Researcher: The target is a DUF2624 domain-containing protein from Bacillaceae: MNSMLKKMILNKLKQVSTEELLHYSKQYDIPVTKRQAEQITAYLRKTEFDPFSEKERMVLFKELAKMTNVETAKKANKLFKQLTKEYGIDSWFY

The starting antibody Fv, with heavy (HC) and light (LC) chains each numbered sequentially, is: VH: EVQLQQSGAELVKPGASVKLSCTASGFLIRRYPIHWVKQRPEQGLEWIGRINPYDGDTKYDPKFQGKATITADTSSNSAYLQLSSLTSEDTAVYYCSRALPLGTLAYWGQGTLVTVSA VL: DIQMTQSPSSLSASLGGKVTITCKASQDIQFKLAWYQHKPGKGPRLLIHYANILHPGIPSRFSGSGSGRDYSFSISNLEPEDIATYYCLQHYSPPTFGGGTKLEIK

Computed backbone of the complex, before any changes:
């Protein structure tokens, strides 16, 4: 039932451009430099991950903290939790 | 709690202009697109357009080009709909709505009645 | 633009019953369809988005289904509070609404 929507979410994550990421960074006040955005998008494109797995998602946020800083990764995680609640898709994430 | 508070009812003459407001609480409008929707009596809902308040980017349904102007003021956490050259066809209730990032119109104001009468 | 054909335009049902409303899009909208409840004097209330995802706080007696061009929405165990007009909305392109369905409970 939701497998197609989950695939669309994963595809969006893997295809996000540096320009899009910088736009969202400014929009949500999650500071990211151009170089950091390039590192993040490259990492997402080359890395196999399941964003619905808590364990794999924790690895993603730890890598984000390494590429940026802990404060930026915490803000990103907070935004993630807010969005999943607003969309009503909390139960998709294990 | 996410809320959108709209300005009060307007009674206006044909040919005039009106500017309606939509003030957000519980979120920053700079983070979400704001949409405007029209409902005429005994008619359905029509999308007018939207603004991304962060950068001011707007998009309009072709039927409202030249009729409607959507603006936002992030310092007052408000969006606005201006309607120009009013006619009886503009008599309607106007709603503002906050979209989620991927387009869903999730939260709505209470509506503002605009009555155009000679 | 994408036209949304919603049916029926009105219906009447008994308390505790079930109703089903449909919307057909003029082209594939890839699940980007929402259902709203609208009562006089209030703004529309989001019930379901992405065809079948229940918005937070909405009772599970509301449900949606469909894909491609064809979508349906159901209310089970009808309550007096369900008297309203219901709309579908596509957000695959610039949004367009279905014509609405006025629900009465006899």
């Amino acid at each position: 039932m939701n497998s197609m929507l989950k695939k669309m979410i994963l595809n969006k994550l893997k295809q996000v451009s540096t320009e899009e990421l910088l736009h969202y960074s400014k929009q949500y006040d999650i500071p990211v430099t151009k170089r950091q955005a390039e590192q993040i998008t490259a990492y997402l494109r080359k890395t196999e991950f399941d964003p619905f797995s808590e364990k794999e998602r924790m690895v993603l946020f730890k890598e984000l903290a390494k590429m940026t800083n802990v404060e930026t990764a915490k803000k990103a995680n907070k935004l993630f939790k807010q969005l999943t609640k607003e969309y009503g898709i909390d139960s998709w994430f294990y | 709690e996410v809320q959108l508070q709209q300005s009060g009812a307007e009674l206006v003459k044909p040919g005039a202009s009106v500017k309606l407001s939509c003030t957000a609480s519980g979120f920053l409008i700079r983070r979400y697109p704001i949409h405007w929707v029209k409902q005429r009596p005994e008619q359905g809902l029509e999308w007018i357009g939207r603004i991304n308040p962060y950068d001011g980017d707007t998009k309009y349904d072709p039927k409202f080009q030249g009729k409607a102007t959507i603006t936002a003021d992030t310092s007052s956490n408000s969006a606005y709909l201006q309607l120009s050259s009013l006619t009886s066809e503009d008599t309607a209730v106007y709603y503002c709505s906050r979209a989620l990032p991927l387009g869903t119109l999730a939260y709505w104001g209470q509506g503002t009645l605009v009555t155009v009468s000679a | 633009d994408i036209q949304m054909t919603q049916s029926p335009s009105s219906l009447s049902a008994s308390l505790g019953g079930k109703v089903t409303i449909t919307c057909k899009a003029s082209q594939d909208i890839q699940f980007k369809l929402a259902w709203y409840q609208h009562k006089p004097g209030k703004g529309p209330r989001l019930l379901i988005h992405y065809a079948n995802i229940l918005h937070p706080g909405i009772p599970s007696r509301f449900s949606g289904s469909g894909s491609g061009r064809d979508y349906s929405f159901s209310i089970s165990n009808l309550e007096p509070e369900d008297i309203a007009t219901y709309y579908c909305l596509q957000h695959y392109s610039p949004p367009t609404f279905g014509g609405g369905t006025k629900l009465e409970i006899k």

Modeller: All structures and binding outcomes here are computed predictions that await experimental testing.

Researcher: What happens with HC Tyr32→His and LC His49→Val?

Modeller: The mutant scores about level with the start, which remains the running best. Hydrogen bonds to target Gln82 and the Tyr87 backbone disappear, although LC Val49 still lies against Tyr87. LC His55 gains a hydrogen bond to the target Glu86 backbone, which may compensate.

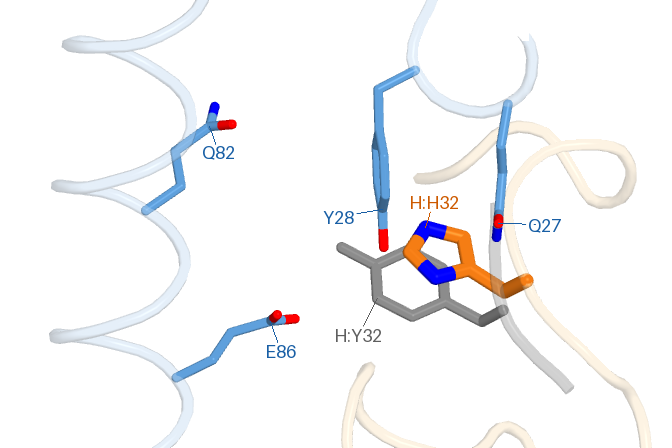
HC Tyr32→His near target Gln27, Tyr28 and Gln82, with the old side chain gray, the new one orange and target residues blue. These views use one predicted model apiece and draw its polar contacts as dashes; a bond that most other predictions lack is treated as absent in the text.

Researcher: And HC Arg31→Tyr, Tyr32→Phe and Leu102→Glu with LC Phe31→Asn?

Modeller: This scores below the running best. Its placement is uncertain, so new contacts are unknown. HC Arg31 originally rests against target Tyr28, and LC Phe31 against Met4 and Leu5, but no single edit can be blamed.

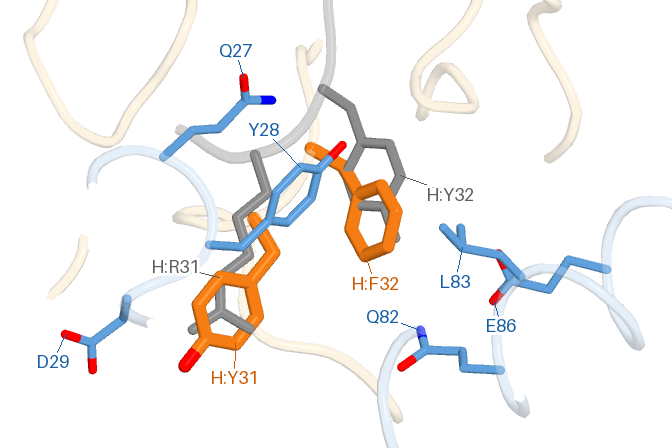
HC Arg31→Tyr and Tyr32→Phe near target Tyr28, Asp29 and Gln82.

Researcher: What about HC Pro101→Phe with LC Phe31→Gly?

Modeller: The pair is predicted to be advantageous and becomes the running best. Proline touches target Leu83 and Tyr87; the larger phenylalanine reaches Lys12, Tyr24, Tyr28 and Leu83, plausibly filling an aromatic, hydrophobic patch. HC Arg30 and Arg31 also gain salt bridges to target Asp29, while LC Gly31 gives up nearly all contact with target Met4 and Leu5.

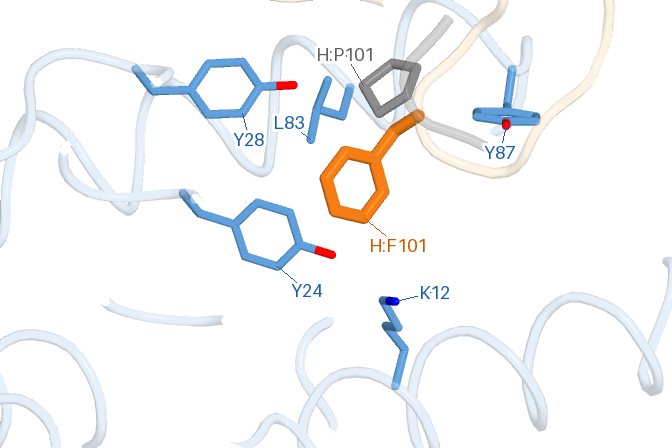
HC Pro101→Phe among target Lys12, Tyr24, Tyr28 and Leu83.

Researcher: From there, HC Tyr32→Phe and Ala99→Ser with LC Asn52→Asp?

Modeller: That is superior by the score, and all three edits carry forward. Removing the hydroxyl at HC 32 sacrifices the hydrogen bond to target Gln82 but keeps the ring against nonpolar Leu83. HC Ser99 makes no lasting contact, and LC Asp52 only grazes target Met1. Elsewhere, the HC Phe101 backbone gains a hydrogen bond to target Tyr87 and HC Tyr107 meets Glu86, so the benefit may be indirect.

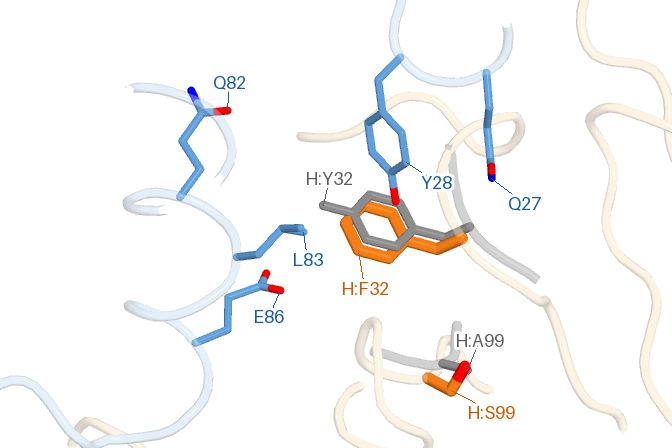
HC Tyr32→Phe and Ala99→Ser near target Gln82, Leu83 and Glu86.

Researcher: How do HC Asp55→Glu and Leu102→Met fare with LC Tyr50→His and Pro56→Ile?

Modeller: They score far below the running best, with no reliable binding geometry. LC Tyr50 covers target Leu5, Met8 and Tyr87, which a smaller, more polar histidine may do poorly. The other edits also alter contacting residues, around target His23 and Tyr87.

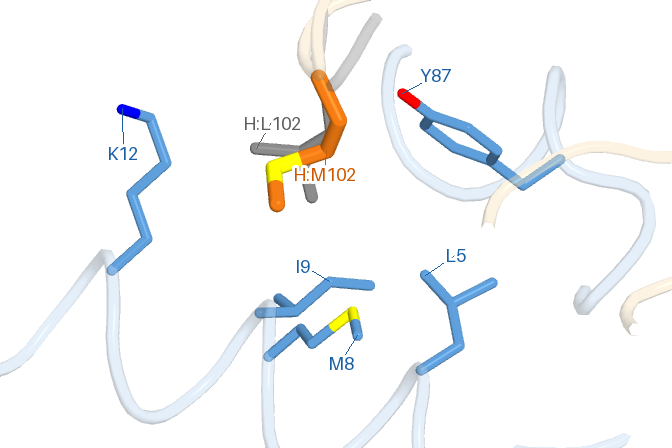
HC Leu102→Met near target Met8, Lys12 and Tyr87.

Researcher: What of LC Lys32→Trp and Ala51→Arg?

Modeller: They are predicted to be severely damaging. Tryptophan touches target Met8 as lysine does, and LC 51 still has no stable partner. HC Phe101 loses its backbone hydrogen bond to target Tyr87, and HC Tyr107 leaves Glu86, suggesting that the added bulk shifts the neighbouring HC loop.

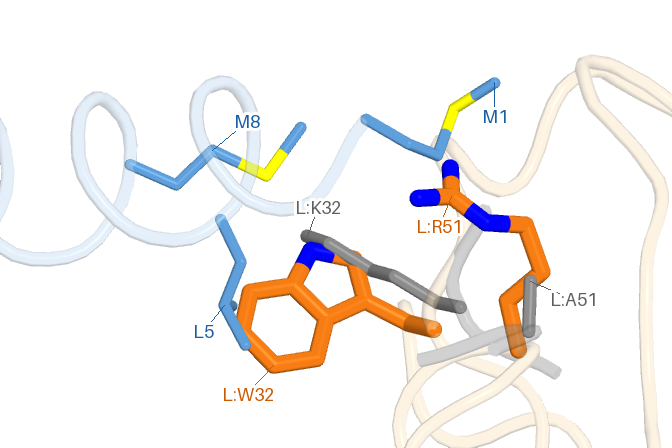
LC Lys32→Trp and Ala51→Arg near target Met1, Leu5 and Met8.

Researcher: And HC Leu100→Lys and Phe101→Ile with LC Pro56→Gln?

Modeller: This mutant is far inferior by the score and cannot be placed with confidence. It puts a charge where leucine meets target Glu86 and Tyr87, and removes the ring beside Tyr24 and Tyr28. Either could spoil the fit, as could losing the rigid proline.

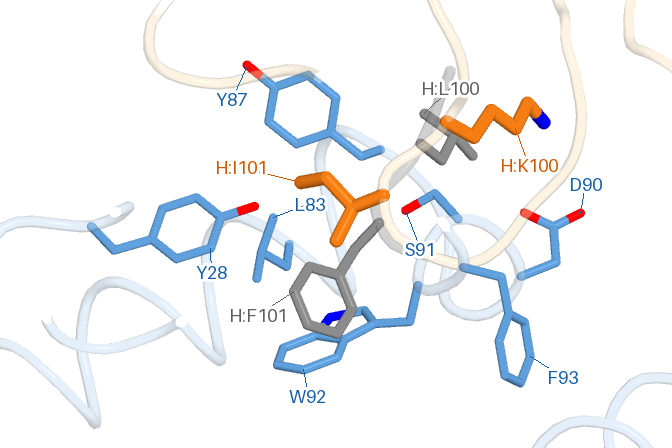
HC Phe101→Ile and Leu100→Lys with target Tyr28, Leu83, Tyr87 and Trp92.

Researcher: What about HC Leu102→Glu and Tyr107→Phe with LC Gly31→Val and Leu54→His?

Modeller: It scores above the running best and replaces it. HC Glu102 keeps the backbone hydrogen bond to target Tyr87, trading leucine's packing for a salt bridge to Lys12 and a hydrogen bond to Tyr24. HC Phe107 still touches target Glu86 without hydrogen bonding, LC Val31 reaches Met4, and LC 54 stays peripheral. Charge pairing is a plausible explanation, but the same glutamate appears in the lower-scoring second mutant, so its context seems to matter.

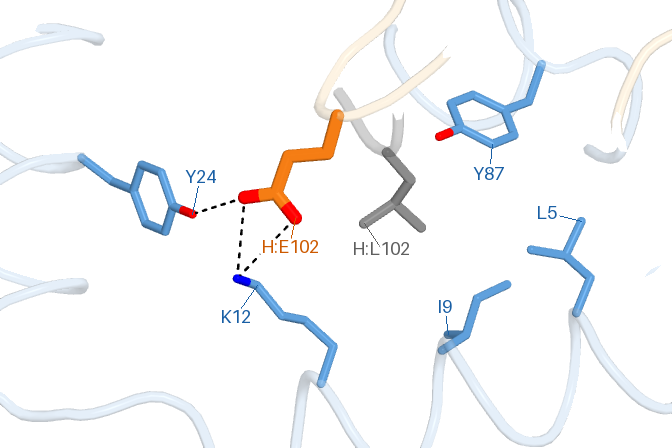
HC Leu102→Glu beside target Lys12, Tyr24 and Tyr87.

Researcher: On that background, HC Tyr54→Ser and LC His49→Leu?

Modeller: The mutant falls far below the running best, without a dependable pose. Serine is probably too small to replace the ring lying against target His23, Lys26 and Gln27. The earlier tolerance of valine at LC 49 points toward the HC edit, although leucine may behave differently beside target Tyr87.

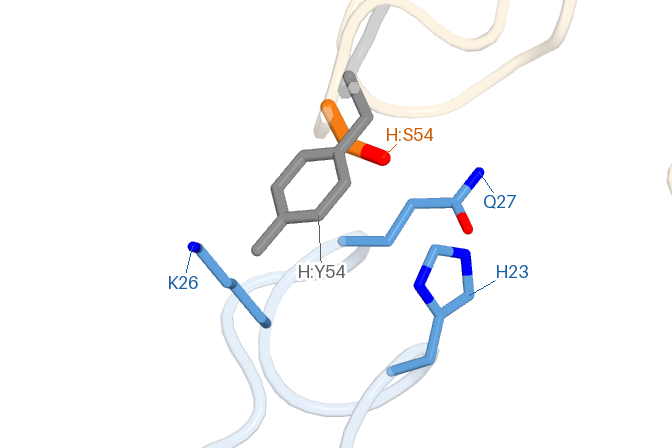
HC Tyr54→Ser beside target His23, Lys26 and Gln27.

Researcher: And HC Tyr54→Asp, Leu100→Asn and Phe101→Asn with LC Pro56→Arg?

Modeller: These are predicted to be highly damaging, and the complex is poorly defined. Small polar residues replace the HC side chains covering target His23, Tyr24, Leu83 and Tyr87, probably removing much of the buried surface.

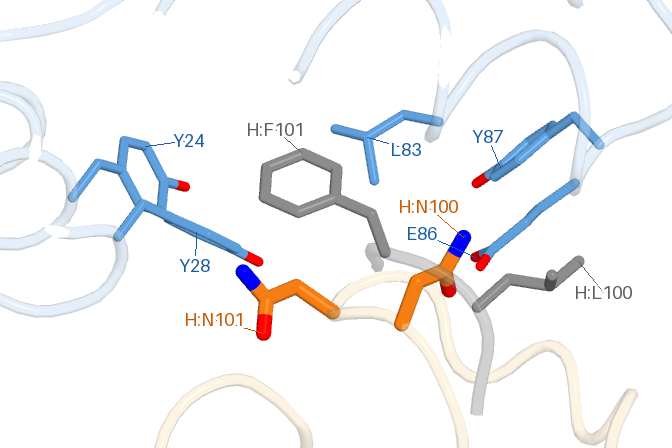
HC Phe101→Asn and Leu100→Asn overlaid on the earlier pose, near target Tyr24, Leu83 and Tyr87.

Researcher: How about HC Phe32→Asn and Leu100→Thr?

Modeller: By the score, they are far inferior, and no trustworthy pose emerges. Phenylalanine contacts target Leu83, and leucine Glu86 and Tyr87. Both replacements are smaller and more polar, so they may leave this face of the helix poorly covered.

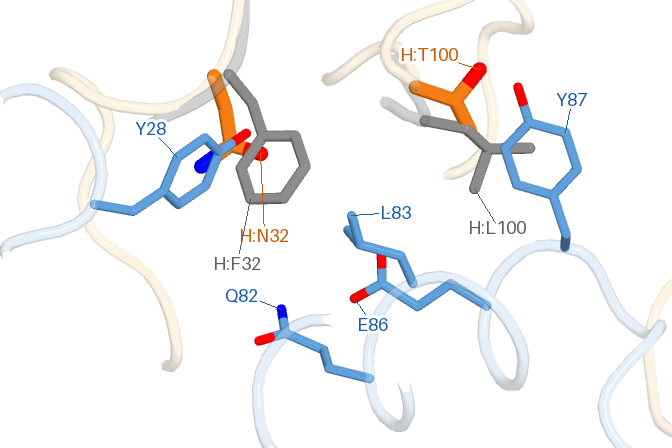
HC Phe32→Asn and Leu100→Thr overlaid on the earlier pose, near target Leu83, Glu86 and Tyr87.

Researcher: What follows from HC Arg31→Tyr and Arg98→Leu with LC Pro56→Ser?

Modeller: The mutant scores far below the running best. Its contacts are uncertain, but neutral replacements cannot keep the salt bridges from HC Arg31 to target Asp29 and HC Arg98 to target Glu86, a likely contributor.

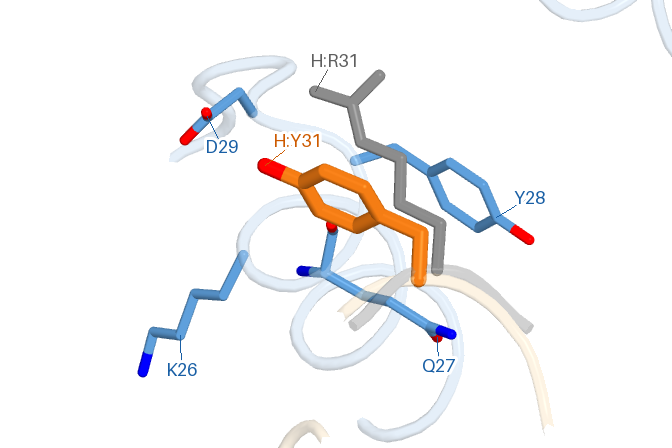
HC Arg31→Tyr overlaid on the earlier pose, near target Gln27, Tyr28 and Asp29.

Researcher: And HC Arg30→Tyr, Arg31→Ala, Phe101→Arg and Glu102→Asp?

Modeller: That combination is predicted to be very damaging, with no settled orientation. It removes the arginines along target Gln27 to Asp29 and brings charge to the aromatic patch. Aspartate keeps glutamate's charge but may be too short to reach both target Lys12 and Tyr24.

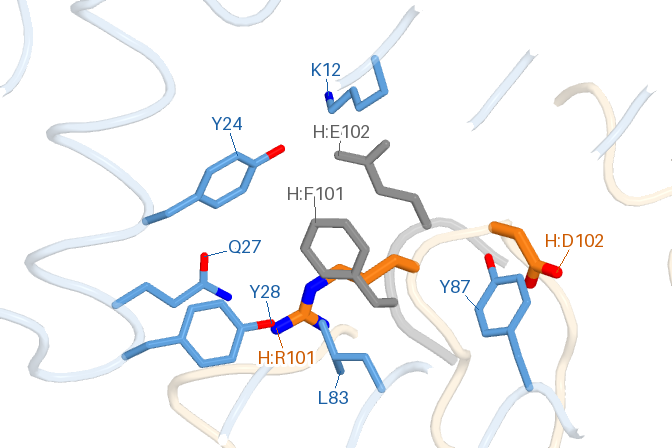
HC Phe101→Arg and Glu102→Asp overlaid on the earlier pose, near target Lys12, Tyr24 and Tyr28.

Researcher: What do HC Phe101→Met and Phe107→Arg do?

Modeller: They score far below the running best. Methionine retains target Tyr24 and Tyr28 but loses Leu83 and the backbone hydrogen bond to Tyr87. Arginine turns simple contact with target Glu86 into a salt bridge, yet HC Glu102 loses its bridge to Lys12 and HC Phe32 leaves Leu83. A new charge pair apparently cannot offset a disturbed centre.

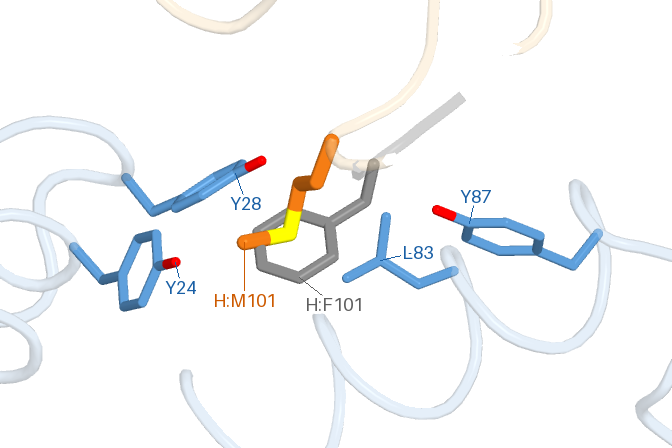
HC Phe101→Met among target Tyr24, Tyr28, Leu83 and Tyr87.

Researcher: And HC Leu100→Thr and Glu102→Phe with LC Gln30→Asp and Val31→Phe?

Modeller: This is greatly inferior by the score. HC Phe102 lies against target Met8, Ile9, Lys12 and Tyr87, but forfeits the Lys12 salt bridge and Tyr24 hydrogen bond. HC Thr100 hydrogen bonds to target Tyr87 while losing Glu86, and the LC edits stay near Met4. Extra hydrophobic contact seems a poor substitute here, though the edits are not separated.

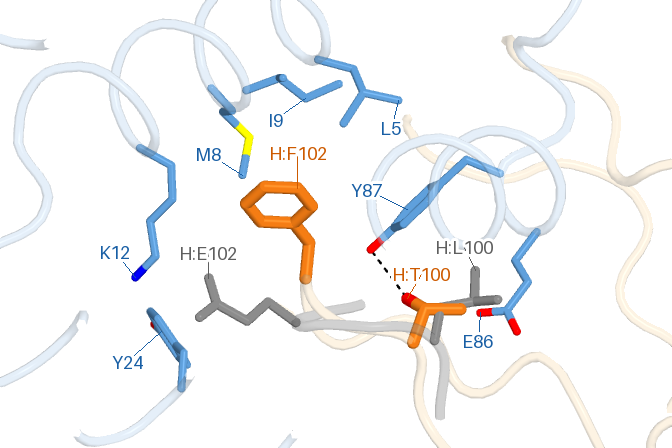
HC Glu102→Phe and Leu100→Thr near target Met8, Lys12, Tyr24 and Tyr87.

Researcher: What about HC Phe32→Tyr, Tyr54→Ile, Phe101→Met and Glu102→Asn?

Modeller: The predicted damage is large, and the binding mode is unresolved. Tyrosine merely restores the starting residue. Likelier causes are the loss of the rings against target His23 and Tyr28, and of the charge facing Lys12.

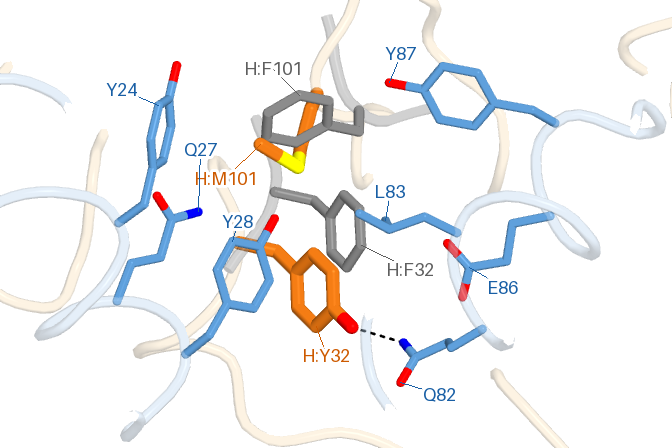
HC Phe101→Met and Phe32→Tyr with target Tyr24, Tyr28, Gln82 and Leu83.

Researcher: How do HC Arg31→Val and Tyr54→Phe fare with LC Pro56→Phe?

Modeller: They score far below the running best and yield no convincing pose. Valine cannot pair with target Asp29, and LC Phe56 may crowd Glu86 and Gly88, where proline fits. HC 54 keeps its ring, but the effect of losing its hydroxyl is unknown.

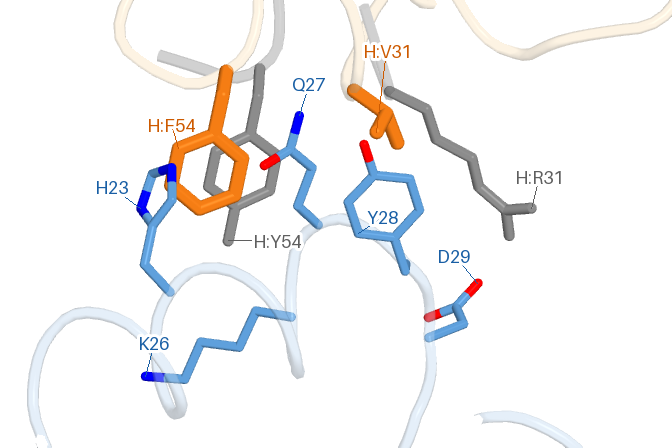
HC Arg31→Val and Tyr54→Phe overlaid on the earlier pose, near target His23, Gln27 and Asp29.

Researcher: And HC Arg30→Pro and Phe107→Gly with LC Gln30→Lys and Pro56→Ser?

Modeller: The mutant is far inferior by the score, with its placement in doubt. HC Arg30 hydrogen bonds to the backbone of target Lys26 and Gln27, whereas proline has no donor. Glycine removes the side chain against target Glu86, and both it and serine may loosen their loops.

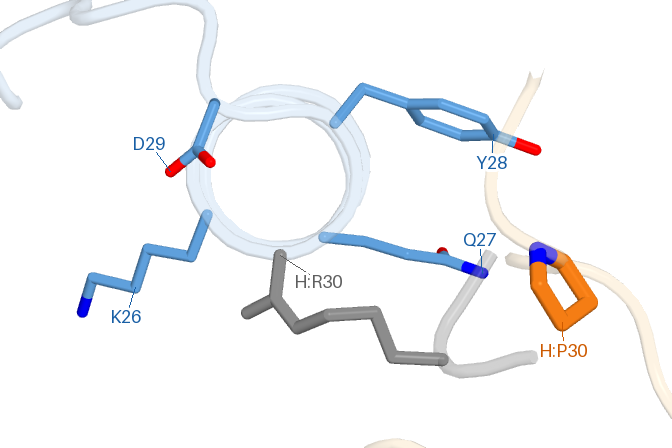
HC Arg30→Pro overlaid on the earlier pose, near target Lys26, Gln27 and Asp29.

Researcher: Which design is best overall?

Modeller: The eighth mutant, which scores far above the start and has a confidently predicted interface. It carries HC Tyr32→Phe, Ala99→Ser, Pro101→Phe, Leu102→Glu and Tyr107→Phe, with LC Phe31→Val, Asn52→Asp and Leu54→His.

Its sequence is: VH: EVQLQQSGAELVKPGASVKLSCTASGFLIRRFPIHWVKQRPEQGLEWIGRINPYDGDTKYDPKFQGKATITADTSSNSAYLQLSSLTSEDTAVYYCSRSLFEGTLAFWGQGTLVTVSA VL: DIQMTQSPSSLSASLGGKVTITCKASQDIQVKLAWYQHKPGKGPRLLIHYADIHHPGIPSRFSGSGSGRDYSFSISNLEPEDIATYYCLQHYSPPTFGGGTKLEIK

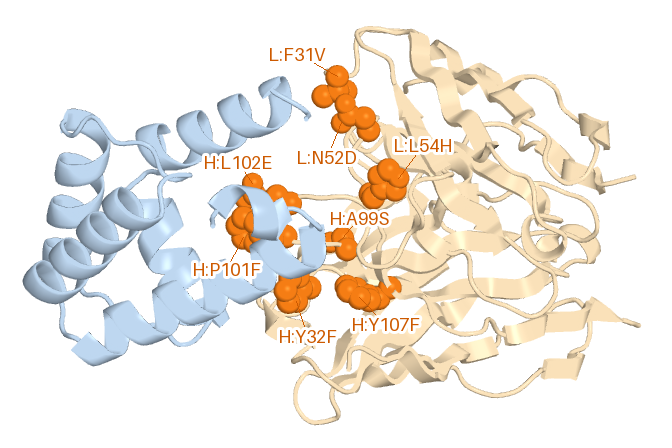
The whole final complex, with the target pale blue, the binder pale orange and side chains differing from the start as orange spheres.

Researcher: What does this target want from a binder?

Modeller: The predictions favor a hydrophobic centre: HC Phe101 against target Tyr24, Tyr28 and Leu83, HC Leu100 against Tyr87, and HC Phe32 against Leu83. Around it they favor complementary charges, with HC Glu102, Arg31 and Arg98 facing target Lys12, Asp29 and Glu86 respectively. HC Arg30 supplies hydrogen bonds and HC Tyr54 a ring beside target Lys26 and Gln27. LC Tyr50 covers target Leu5 and Met8, while compact LC Pro56 sits by Gly88.

They disfavor smaller or polar replacements at HC 100 and 101, removing those charge pairs, and adding bulk at LC 32 and 51 together. Since every mutant combines edits, these preferences for individual positions remain inferences.